# Mutational analysis of an antibody Fv against a Eubacterium MoaD family protein

A protein surface rich in amide and basic side chains is already well served by water. To bind it, an antibody must replace the displaced water with well-aligned hydrogen bonds, accommodate the charges and fit closely without crowding. The site examined here, on a MoaD family protein from Eubacterium, poses this problem.

Target sequence: MITVKYFGALRALTGTAQESLEAANIKEVLAKIKAAHGKEAAAKAKRCLILLNSDNVNLHNGMRTGLKPSDVVTFVPVCAGG

Starting Fv: VH: QVQLQQSGAELVKPGASVKLSCKASGYTFTRYIIYWVKQRPGQGLEWIGEIDPKDGKTNFNEKFKSKATLTVDKSSSTAYMQLSSLTSEDSAVYYCTRGWNFVYWGQGTLVTVSA VL: DIQMTQSPASLSVSVGETVTITCRASENTDDQIAWYQQKQGKSPQLLVYAANLLLDGVPSRFSGSGSGTQYSLKINSLQSEDFGSYYCQHADDDSTTFGGGTKLEIK

The predicted pose of the binder on its target:
Amino acid sequence: MITVKYFGALRALTGTAQESLEAANIKEVLAKIKAAHGKEAAAKAKRCLILLNSDNVNLHNGMRTGLKPSDVVTFVPVCAGG
Amino acid sequence: QVQLQQSGAELVKPGASVKLSCKASGYTFTRYIIYWVKQRPGQGLEWIGEIDPKDGKTNFNEKFKSKATLTVDKSSSTAYMQLSSLTSEDSAVYYCTRGWNFVYWGQGTLVTVSA
Amino acid sequence: DIQMTQSPASLSVSVGETVTITCRASENTDDQIAWYQQKQGKSPQLLVYAANLLLDGVPSRFSGSGSGTQYSLKINSLQSEDFGSYYCQHADDDSTTFGGGTKLEIK
């Protein structure tokens, strides 16, 4: 089980600030967000700054960044503009 | 400090094979996927493929599936790319990189295929 | 595979000018776009990732923007050290595609 934390508009789209789920990597987290919360939530999440225990996954392995039990995945919306 | 040190330039004949190396240092080798990129003289960048050093799993650009073989040696923190059945179209600089967004690049290895 | 069409192929500009380089994808990329600078004789260097996030240490005169299928790299107040080639890149979990490149020459 890992913890997923939501910030910004994702809290409204998911109806929660955090939840627990099982996933082996970030791609699976996004698939489970889509299944549980719909396409709009998953699309927003994919465009967020995605952190694994405070580390930017875009500078690690991206969507294939692997997860371990008790990991925390955080979705931080990026500023609008540009 | 993270470094990817690539092997030296190669001069090879058509039809031969060559094996290029990319030695990683300054980080835990098995935690980051290694990518390979081709650049022909005066041309742009092409992704060849990638290898996960943890389990050896690879993904390839379809164009390179029959051309390139990717391996790793965990004990030496080294990734390898073998290019087979070389032609003049394989003459290029070959880079290795680490991680999803390519922050760290090797210095490149020039391969020249000459009759 | 997603195709990336980058324009212009080359550009000659003066120091101090503002430059915009564009990249168009054949499909929606979900903002999974990076921009690289390659100086002659050197390896490429990452400037921007996730469409608009600047890598630490990259000068603030560089910025990325766009969404969907169209993305841009903007260089405000061009400096002499900015000449070279620029590449956009799309990556998903199965593949990576580069744009054709833009050669930026300073006059």
């Amino acid at each position: 089980m890992i913890t997923v934390k939501y910030f910004g508009a994702l809290r409204a789209l998911t109806g929660t600030a955090q939840e627990s789920l099982e996933a082996a990597n970030i791609k699976e987290v996004l698939a489970k967000i889509k299944a549980a919360h719909g396409k709009e939530a998953a699309a927003k999440a994919k465009r967020c700054l995605i952190l694994l225990n405070s580390d930017n996954v875009n500078l690690h392995n991206g969507m294939r960044t692997g997860l371990k039990p008790s990991d925390v995945v955080t979705f931080v919306p990026v500023c609008a503009g540009g | 400090q993270v470094q990817l040190q690539q092997s030296g330039a190669e001069l090879v004949k058509p039809g031969a094979s060559v094996k290029l190396s990319c030695k990683a240092s300054g980080y835990t080798f098995t935690r980051y996927i290694i990518y390979w990129v081709k650049q022909r003289p005066g041309q742009g960048l092409e992704w060849i493929g990638e290898i996960d050093p943890k389990d050896g799993k690879t993904n390839f650009n379809e164009k390179f599936k029959s051309k390139a073989t990717l391996t790793v040696d965990k004990s030496s923190s080294t990734a390898y790319m073998q290019l087979s059945s070389l032609t003049s179209e394989d003459s290029a600089v070959y880079y290795c990189t680490r991680g999803w967004n390519f922050v760290y690049w090797g210095q490149g290895t020039l391969v020249t295929v000459s009759a | 595979d997603i195709q990336m069409t980058q324009s212009p192929a080359s550009l000659s500009v003066s120091v101090g000018e503002t430059v915009t380089i564009t990249c168009r994808a054949s499909e929606n990329t979900d903002d999974q776009i990076a921009w690289y600078q390659q100086k002659q004789g050197k390896s490429p260097q990452l400037l921007v990732y996730a469409a608009n996030l600047l890598l630490d240490g990259v000068p603030s005169r560089f910025s990325g923007s766009g969404s969907g299928t169209q993305y841009s790299l903007k260089i405000n107040s061009l400096q002499s050290e900015d000449f070279g080639s620029y590449y956009c890149q799309h990556a998903d979990d199965d593949s990576t595609t580069f744009g054709g490149g833009t050669k930026l020459e300073i006059k």

All structures and binding outcomes are computed predictions, with no experimental measurement behind them. Residues are numbered sequentially along each chain, not by an antibody convention, and those of the binder are labelled heavy or light. Each variant is built on and compared with the incumbent, the best design so far. The first incumbent is the starting Fv, which cannot be placed on the target with confidence.

## 1. Heavy R31M and heavy N59D

With heavy R31M and N59D, the binder is predicted to bind the target much as before. In this variant's model, the backbone of heavy M31 in CDR-H1 hydrogen-bonds to target H60 and N61, and heavy D59 in CDR-H2 forms a salt bridge with target R64. These plausible contacts bring no clear advantage, and neither mutation is kept.

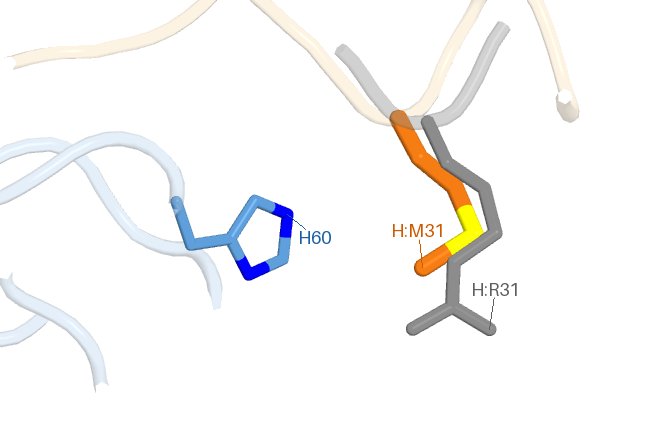
Heavy R31M beside target H60, with the old side chain gray, the new one orange and the target blue, as in all close-ups. Throughout, dashed lines are the polar contacts of just the one model drawn; some don't hold up in repeat predictions, and the text doesn't count them.

## 2. Heavy R31L and light D93Q

For heavy R31L with light D93Q, predicted binding to the target is lower. The mutations remove a positive charge from CDR-H1 and a negative charge from CDR-L3. Neither variant nor incumbent has a reliable placement, so contacts cannot explain the loss. The starting Fv remains the incumbent.

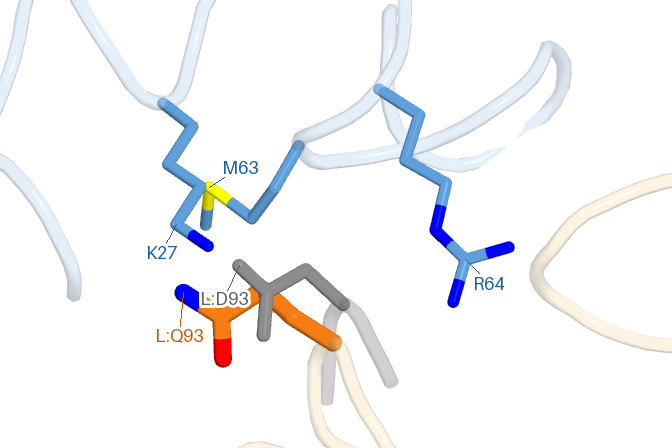
Light D93Q with target K27, M63 and R64.

## 3. Heavy W100Q and light Q32P

Against the incumbent, heavy W100Q with light Q32P likely wins on predicted binding. The complex now takes a defined arrangement. Heavy Q100 in CDR-H3 makes a backbone-to-backbone hydrogen bond with target H60 and lies against target N61 and G62, while light P32 in CDR-L1 has no persistent contact.

Glutamine may suit this polar stretch better than a bulky indole, and proline may stiffen its loop, but their contributions cannot be separated. Both mutations are carried forward.

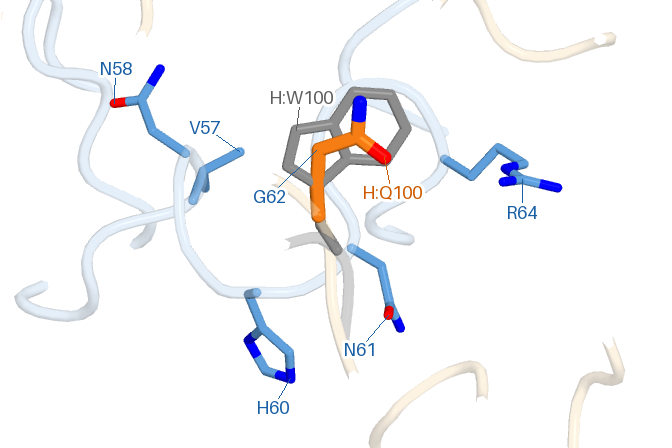
Heavy W100Q with target V57, N58, H60, N61, G62 and R64.

## 4. Heavy G99E and light D30Q

The computed outcome of heavy G99E with light D30Q is a large loss of binding. In the incumbent, heavy G99 in CDR-H3 grazes target H60 and N61, and light D30 in CDR-L1 rests against target K46 in a salt bridge. The variant has no dependable placement. There may be no room for a side chain at heavy position 99, and the amide at light position 30 cannot keep the ion pair. Either could contribute, and both mutations are dropped.

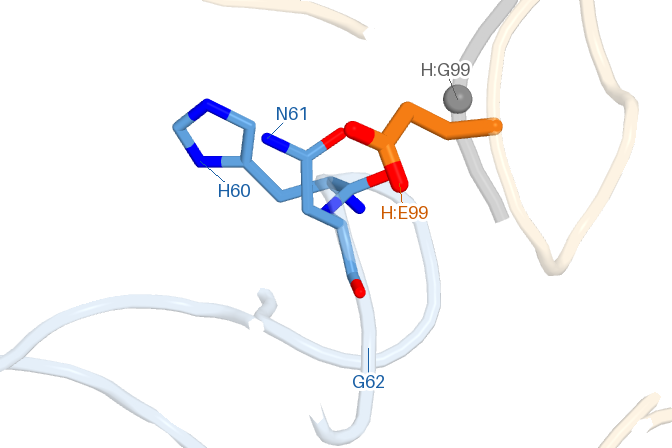
Heavy G99E, laid onto the earlier design's pose, with target H60, N61 and G62.

## 5. Heavy I33L and heavy G99L

For heavy I33L with G99L, the prediction is greatly weakened binding relative to the incumbent. Heavy I33 in CDR-H1 normally hydrogen-bonds through its backbone to target N61 and nestles against target N61 and R64. With both leucines, the complex again loses its defined arrangement. A charged and a nonpolar replacement of heavy G99 have now fared alike, which suggests a need for glycine's small size or backbone freedom, although neither is tested alone. The incumbent stands.

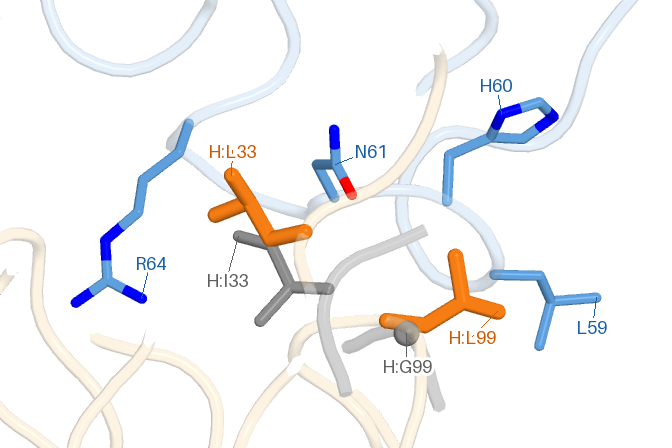
Heavy I33L and G99L with target L59, H60, N61 and R64.

## 6. Heavy N101Q

Assessed with heavy N101Q, the binder is predicted to outperform the incumbent by a wide margin. Heavy N101 in CDR-H3 hydrogen-bonds to the backbone of target N58. Glutamine, longer by a methylene, lies against that residue and bonds to it backbone to backbone.

The binder also shifts. Heavy Y32 gains a hydrogen bond to target H60, heavy Q100 gains one to target N58, and light P32 settles against the same asparagine. Lost are the heavy R31 backbone bond to target H60, the heavy V103 contact with target L59 and the light D30 salt bridge with target K46. Closer engagement of target N58 appears to outweigh these losses, and the mutation is kept.

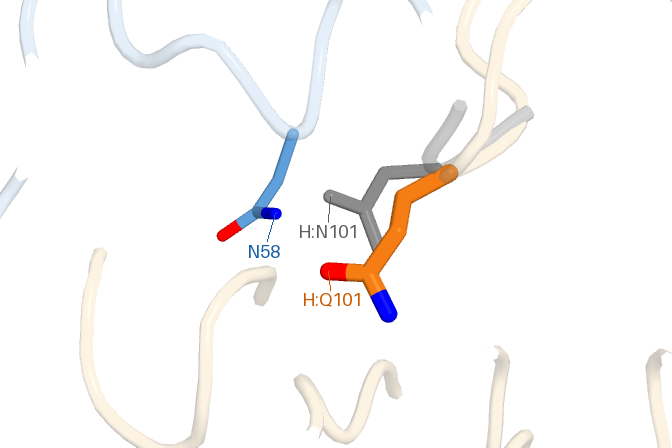
Heavy N101Q with target N58, the old binder laid onto the new pose.

## 7. Heavy Y32F

With heavy Y32F, the binder is expected to bind about as well as before. Removing the hydroxyl from this CDR-H1 residue eliminates its hydrogen bond to target H60, but the ring still leans on the histidine. The bond seems to add little, perhaps because it merely replaces one to water. The incumbent keeps its tyrosine.

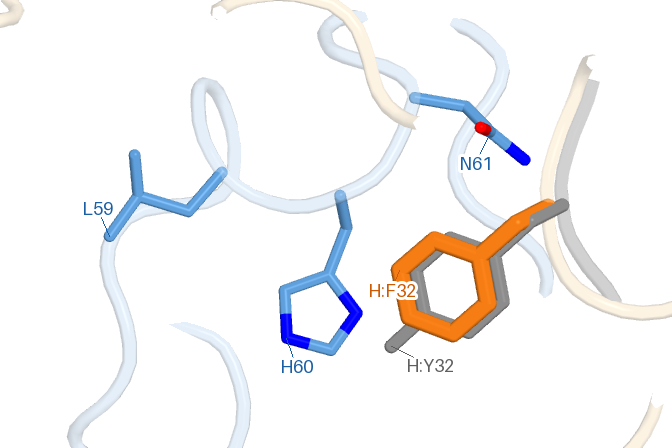
Heavy Y32F with target L59, H60 and N61.

## 8. Heavy R31S and light A51K

For heavy R31S with light A51K, modelled binding is higher. Heavy R31 holds a positive charge near target K68, and serine removes it while preserving the backbone hydrogen bond to target N61. In CDR-L2, light A51 has no lasting contact, and lysine only brushes target G82.

Relief of repulsion is plausible but unproven: methionine and leucine also remove this charge in variants 1 and 2, without a gain, though in an earlier background and with other partners. Both mutations enter the incumbent.

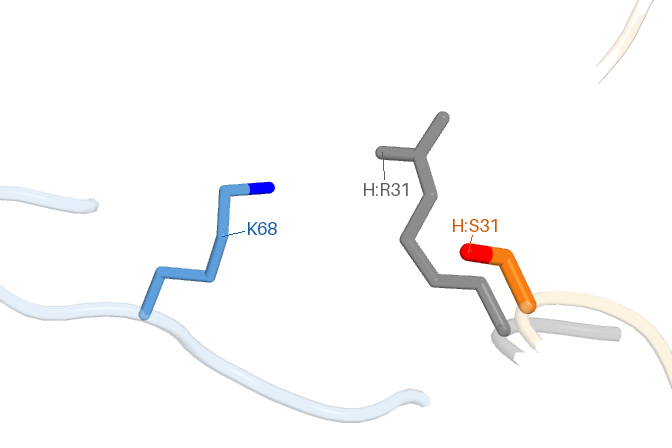
Heavy R31S with target K68.

## 9. Light D92L

Against the incumbent, light D92L likely loses on predicted binding. Light D92 in CDR-L3 has only marginal contact with target R64, and leucine has no consistent contact at all. So small a change hardly explains the result, although the aspartate may offer longer-range attraction to this basic surface. It is retained.

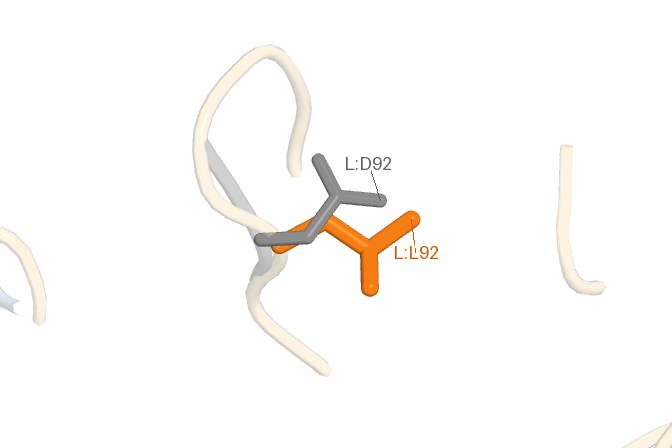
Light D92L, with no target residue close enough to be drawn.

## 10. Heavy Q101N

The predicted outcome of heavy Q101N is a large loss of binding. Asparagine keeps both the backbone pairing and the close contact with target N58, and light D93 even gains a salt bridge with target R64, so the contacts do not account for the loss. The reversion nevertheless agrees with variant 6 in favoring the longer amide. Heavy Q101 stays.

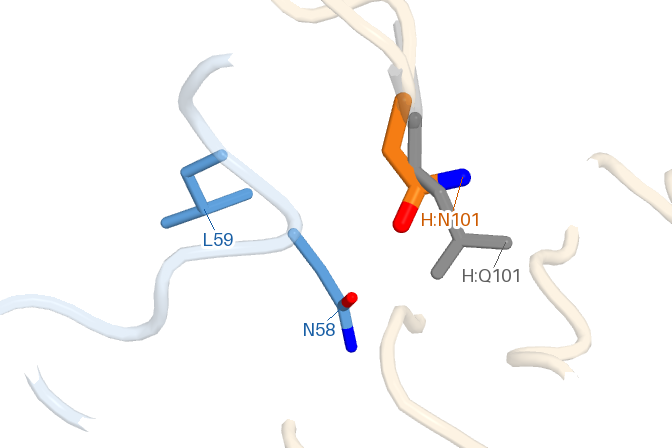
Heavy Q101N with target N58 and L59.

## 11. Light L55D

For light L55D, the prediction is essentially unchanged binding. Light L55 in CDR-L2 skims target L59. Aspartate gives up that contact, while heavy V103 closes against the same target leucine. This peripheral position appears to tolerate a charge, but the mutation is not adopted.

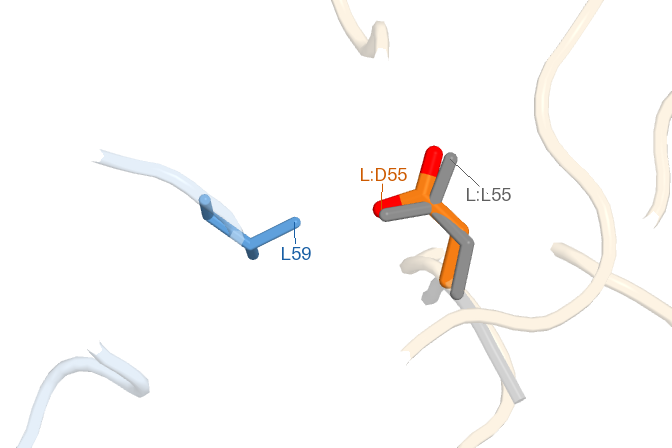
Light L55D with target L59.

## 12. Heavy I33A and heavy Q100F

Assessed with heavy I33A and Q100F, the binder is predicted to fall far short of the incumbent. Alanine keeps the backbone bond to target N61 but loses isoleucine's packing against target N61 and R64. Phenylalanine keeps the backbone pairing with target H60 and covers target N58, N61 and G62, but cannot reproduce glutamine's hydrogen bond to target N58.

Heavy V103 gains contact with target L59, evidently without compensating. The surviving backbone bonds suggest that one or both original side chains matter, and both are retained.

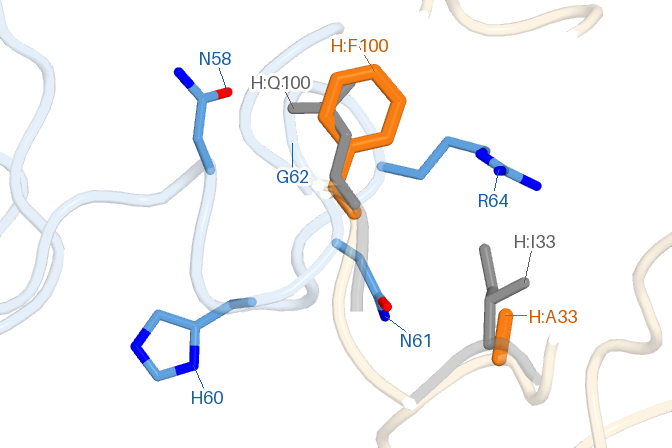
Heavy Q100F and I33A with target N58, H60, N61, G62 and R64.

## 13. Heavy Q100I and heavy Q101N

With heavy Q100I and Q101N, the binder is expected to bind far less avidly. Isoleucine touches target N58 and N61 and keeps the backbone pairing with target H60, but loses the hydrogen bond to target N58 and the contact with target G62. Heavy N101 still bonds to the backbone of target N58, without glutamine's backbone pairing or packing. A salt bridge again appears between light D93 and target R64.

Because heavy Q101N alone produces a large predicted loss, the cost of isoleucine is unresolved. Neither mutation is kept.

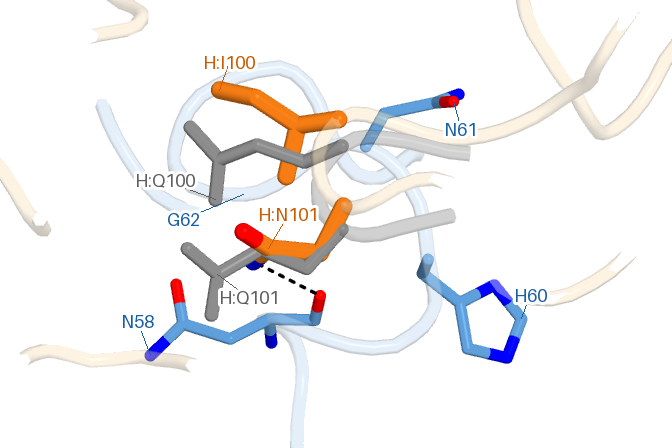
Heavy Q100I and Q101N with target N58, H60, N61 and G62.

## 14. Light P32I and light A50I

For light P32I with A50I, computed binding is much lower. In the incumbent, light P32 sits against target N58, and light A50 in CDR-L2 just reaches target N56 and N58. In the variant, light I50 presses on target N58 and light I32 meets target K46 instead.

The binder shifts, losing the heavy Q101 backbone pairing with target N58, the heavy Q100 contact with target G62 and the heavy Y32 bond to target H60. Added light-chain bulk seems to displace the heavy-chain loops. The incumbent is unchanged.

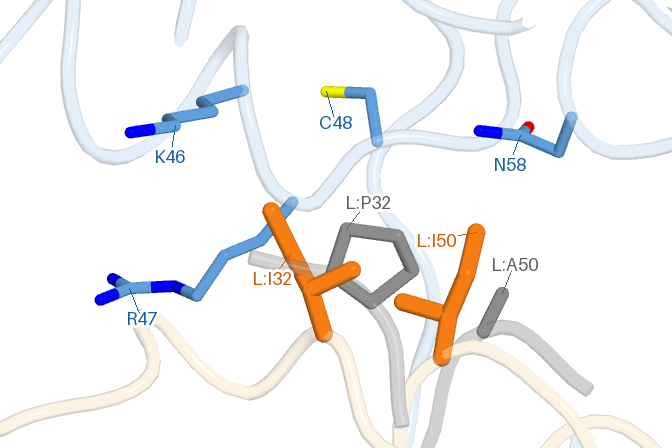
Light A50I and P32I with target K46, R47, C48 and N58, the old binder laid onto the new pose.

## 15. Light A50V

Against the incumbent, light A50V likely loses heavily on predicted binding. Valine turns alanine's glancing contact into firm packing against target R47 and N58. New contacts also join the heavy S31 backbone to target H60, heavy V103 to target L59 and light D30 to target A43.

However, heavy Q100 loses its hydrogen bond to target N58 and its contact with target N61, and heavy Y32 loses its bond to target H60. Since variant 7 suggests that the tyrosine bond is dispensable, disturbance of heavy Q100 is the likelier cause. Even modest extra bulk appears costly here, and light A50 stays.

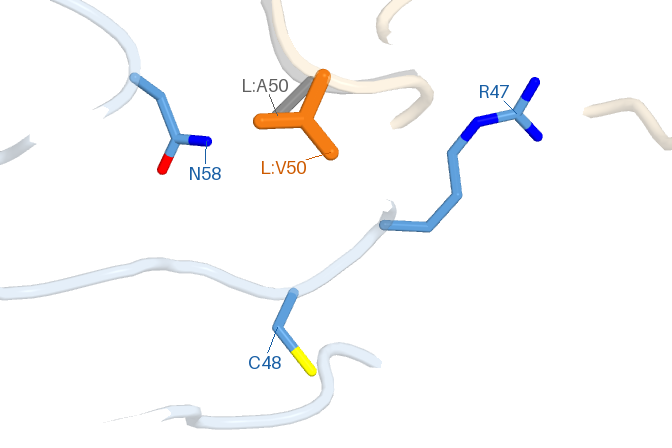
Light A50V with target R47, C48 and N58, the old binder laid onto the new pose.

## 16. Light P32D and light Y49N

The modelled outcome of light P32D with Y49N is a loss of binding. Aspartate exchanges proline's packing against target N58 for a hydrogen bond. Light Y49, a framework residue, spans target N56 and L59, whereas asparagine reaches only the leucine.

Heavy Q100 gains a backbone pairing with target N58 and heavy V103 meets target L59, but heavy Y35 loses its hydrogen bond to target R64. The new polar bonds may not repay the lost ring contacts. Both mutations are discarded.

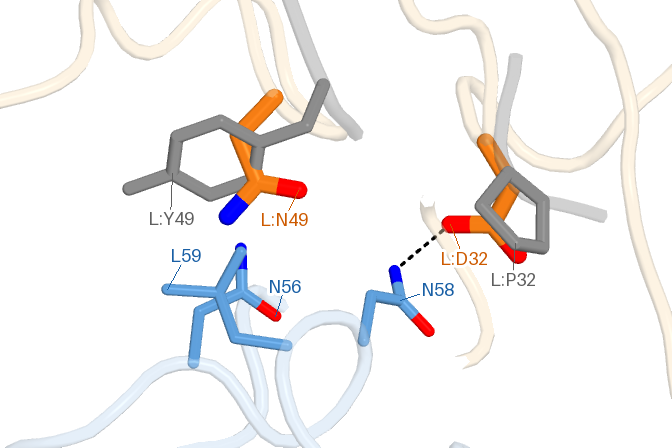
Light Y49N and P32D with target N56, N58 and L59.

## 17. Heavy V103D and light Y49D

For heavy V103D with light Y49D, the prediction is sharply weakened binding. Heavy D103 in CDR-H3, like valine, hardly reaches target L59. Light D49 hydrogen-bonds to target N56 but gives up the aromatic contact with target N56 and L59.

Light D30 moves from target R47 to K46, light D31 forms a salt bridge with that lysine, and the heavy S31 backbone bonds to target H60. Meanwhile, heavy Y32 and Q100 lose their hydrogen bonds to target H60 and N58, respectively. Carboxylates probably make poor neighbors for target L59, although the mutations cannot be judged separately. Neither is kept.

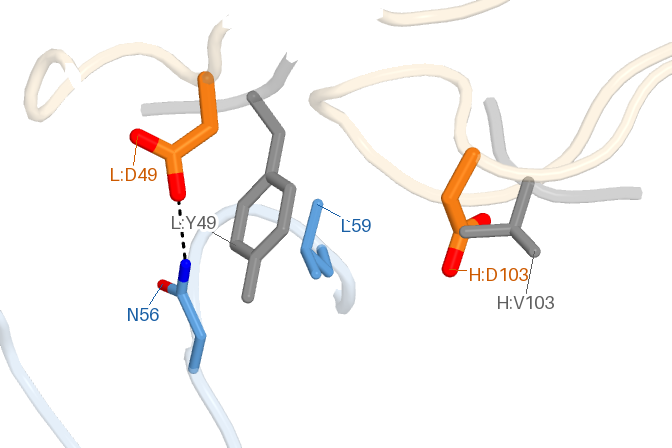
Light Y49D and heavy V103D with target N56 and L59.

## The final design and what the target favors

The best design is variant 8, which carries heavy R31S, W100Q and N101Q with light Q32P and A51K. It is predicted to bind far better than the starting Fv, and its interface is modelled with confidence.

Final Fv: VH: QVQLQQSGAELVKPGASVKLSCKASGYTFTSYIIYWVKQRPGQGLEWIGEIDPKDGKTNFNEKFKSKATLTVDKSSSTAYMQLSSLTSEDSAVYYCTRGQQFVYWGQGTLVTVSA VL: DIQMTQSPASLSVSVGETVTITCRASENTDDPIAWYQQKQGKSPQLLVYAKNLLLDGVPSRFSGSGSGTQYSLKINSLQSEDFGSYYCQHADDDSTTFGGGTKLEIK

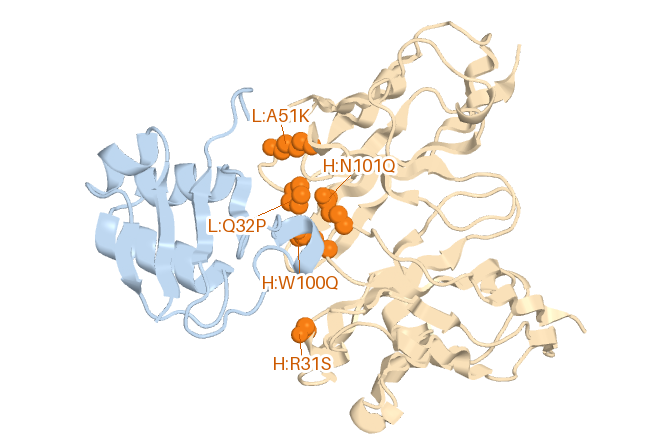
The whole final complex, with the target pale blue, the binder pale orange and the side chains that differ from the start as orange spheres.

The predictions favor an interface centered on target N58 through R64. Glutamines at heavy positions 100 and 101 pair with the target backbone and engage target N58, with the clearest evidence for heavy Q101, which is tested alone in both directions. Small residues appear to preserve this fit: alanine at light position 50 and, less certainly, glycine at heavy position 99.

Around this polar center, the favored design uses rings and nonpolar side chains. Heavy I33 meets target N61 and R64, tyrosine or phenylalanine at heavy position 32 meets target H60, light P32 meets target N58, and light Y49 covers target N56 and L59. Acidic and polar groups answer the target's positive charges. Heavy E50 forms a salt bridge with target R64, which also hydrogen-bonds to heavy Y35 and the light D93 backbone. Light D93 pairs with target K27, and light D30 lies against target R47. Near target K68, a small neutral residue such as heavy S31 seems suitable.

The predictions argue against shortening heavy Q101, enlarging light A50 or replacing light D92 with leucine. On the weaker evidence of paired mutations, they also disfavor a side chain at heavy position 99, a hydrophobic residue at heavy position 100 and a small polar one at light position 49. An added salt bridge or packing contact is not in itself a predicted gain, particularly when it comes with a disturbed fit around target N58.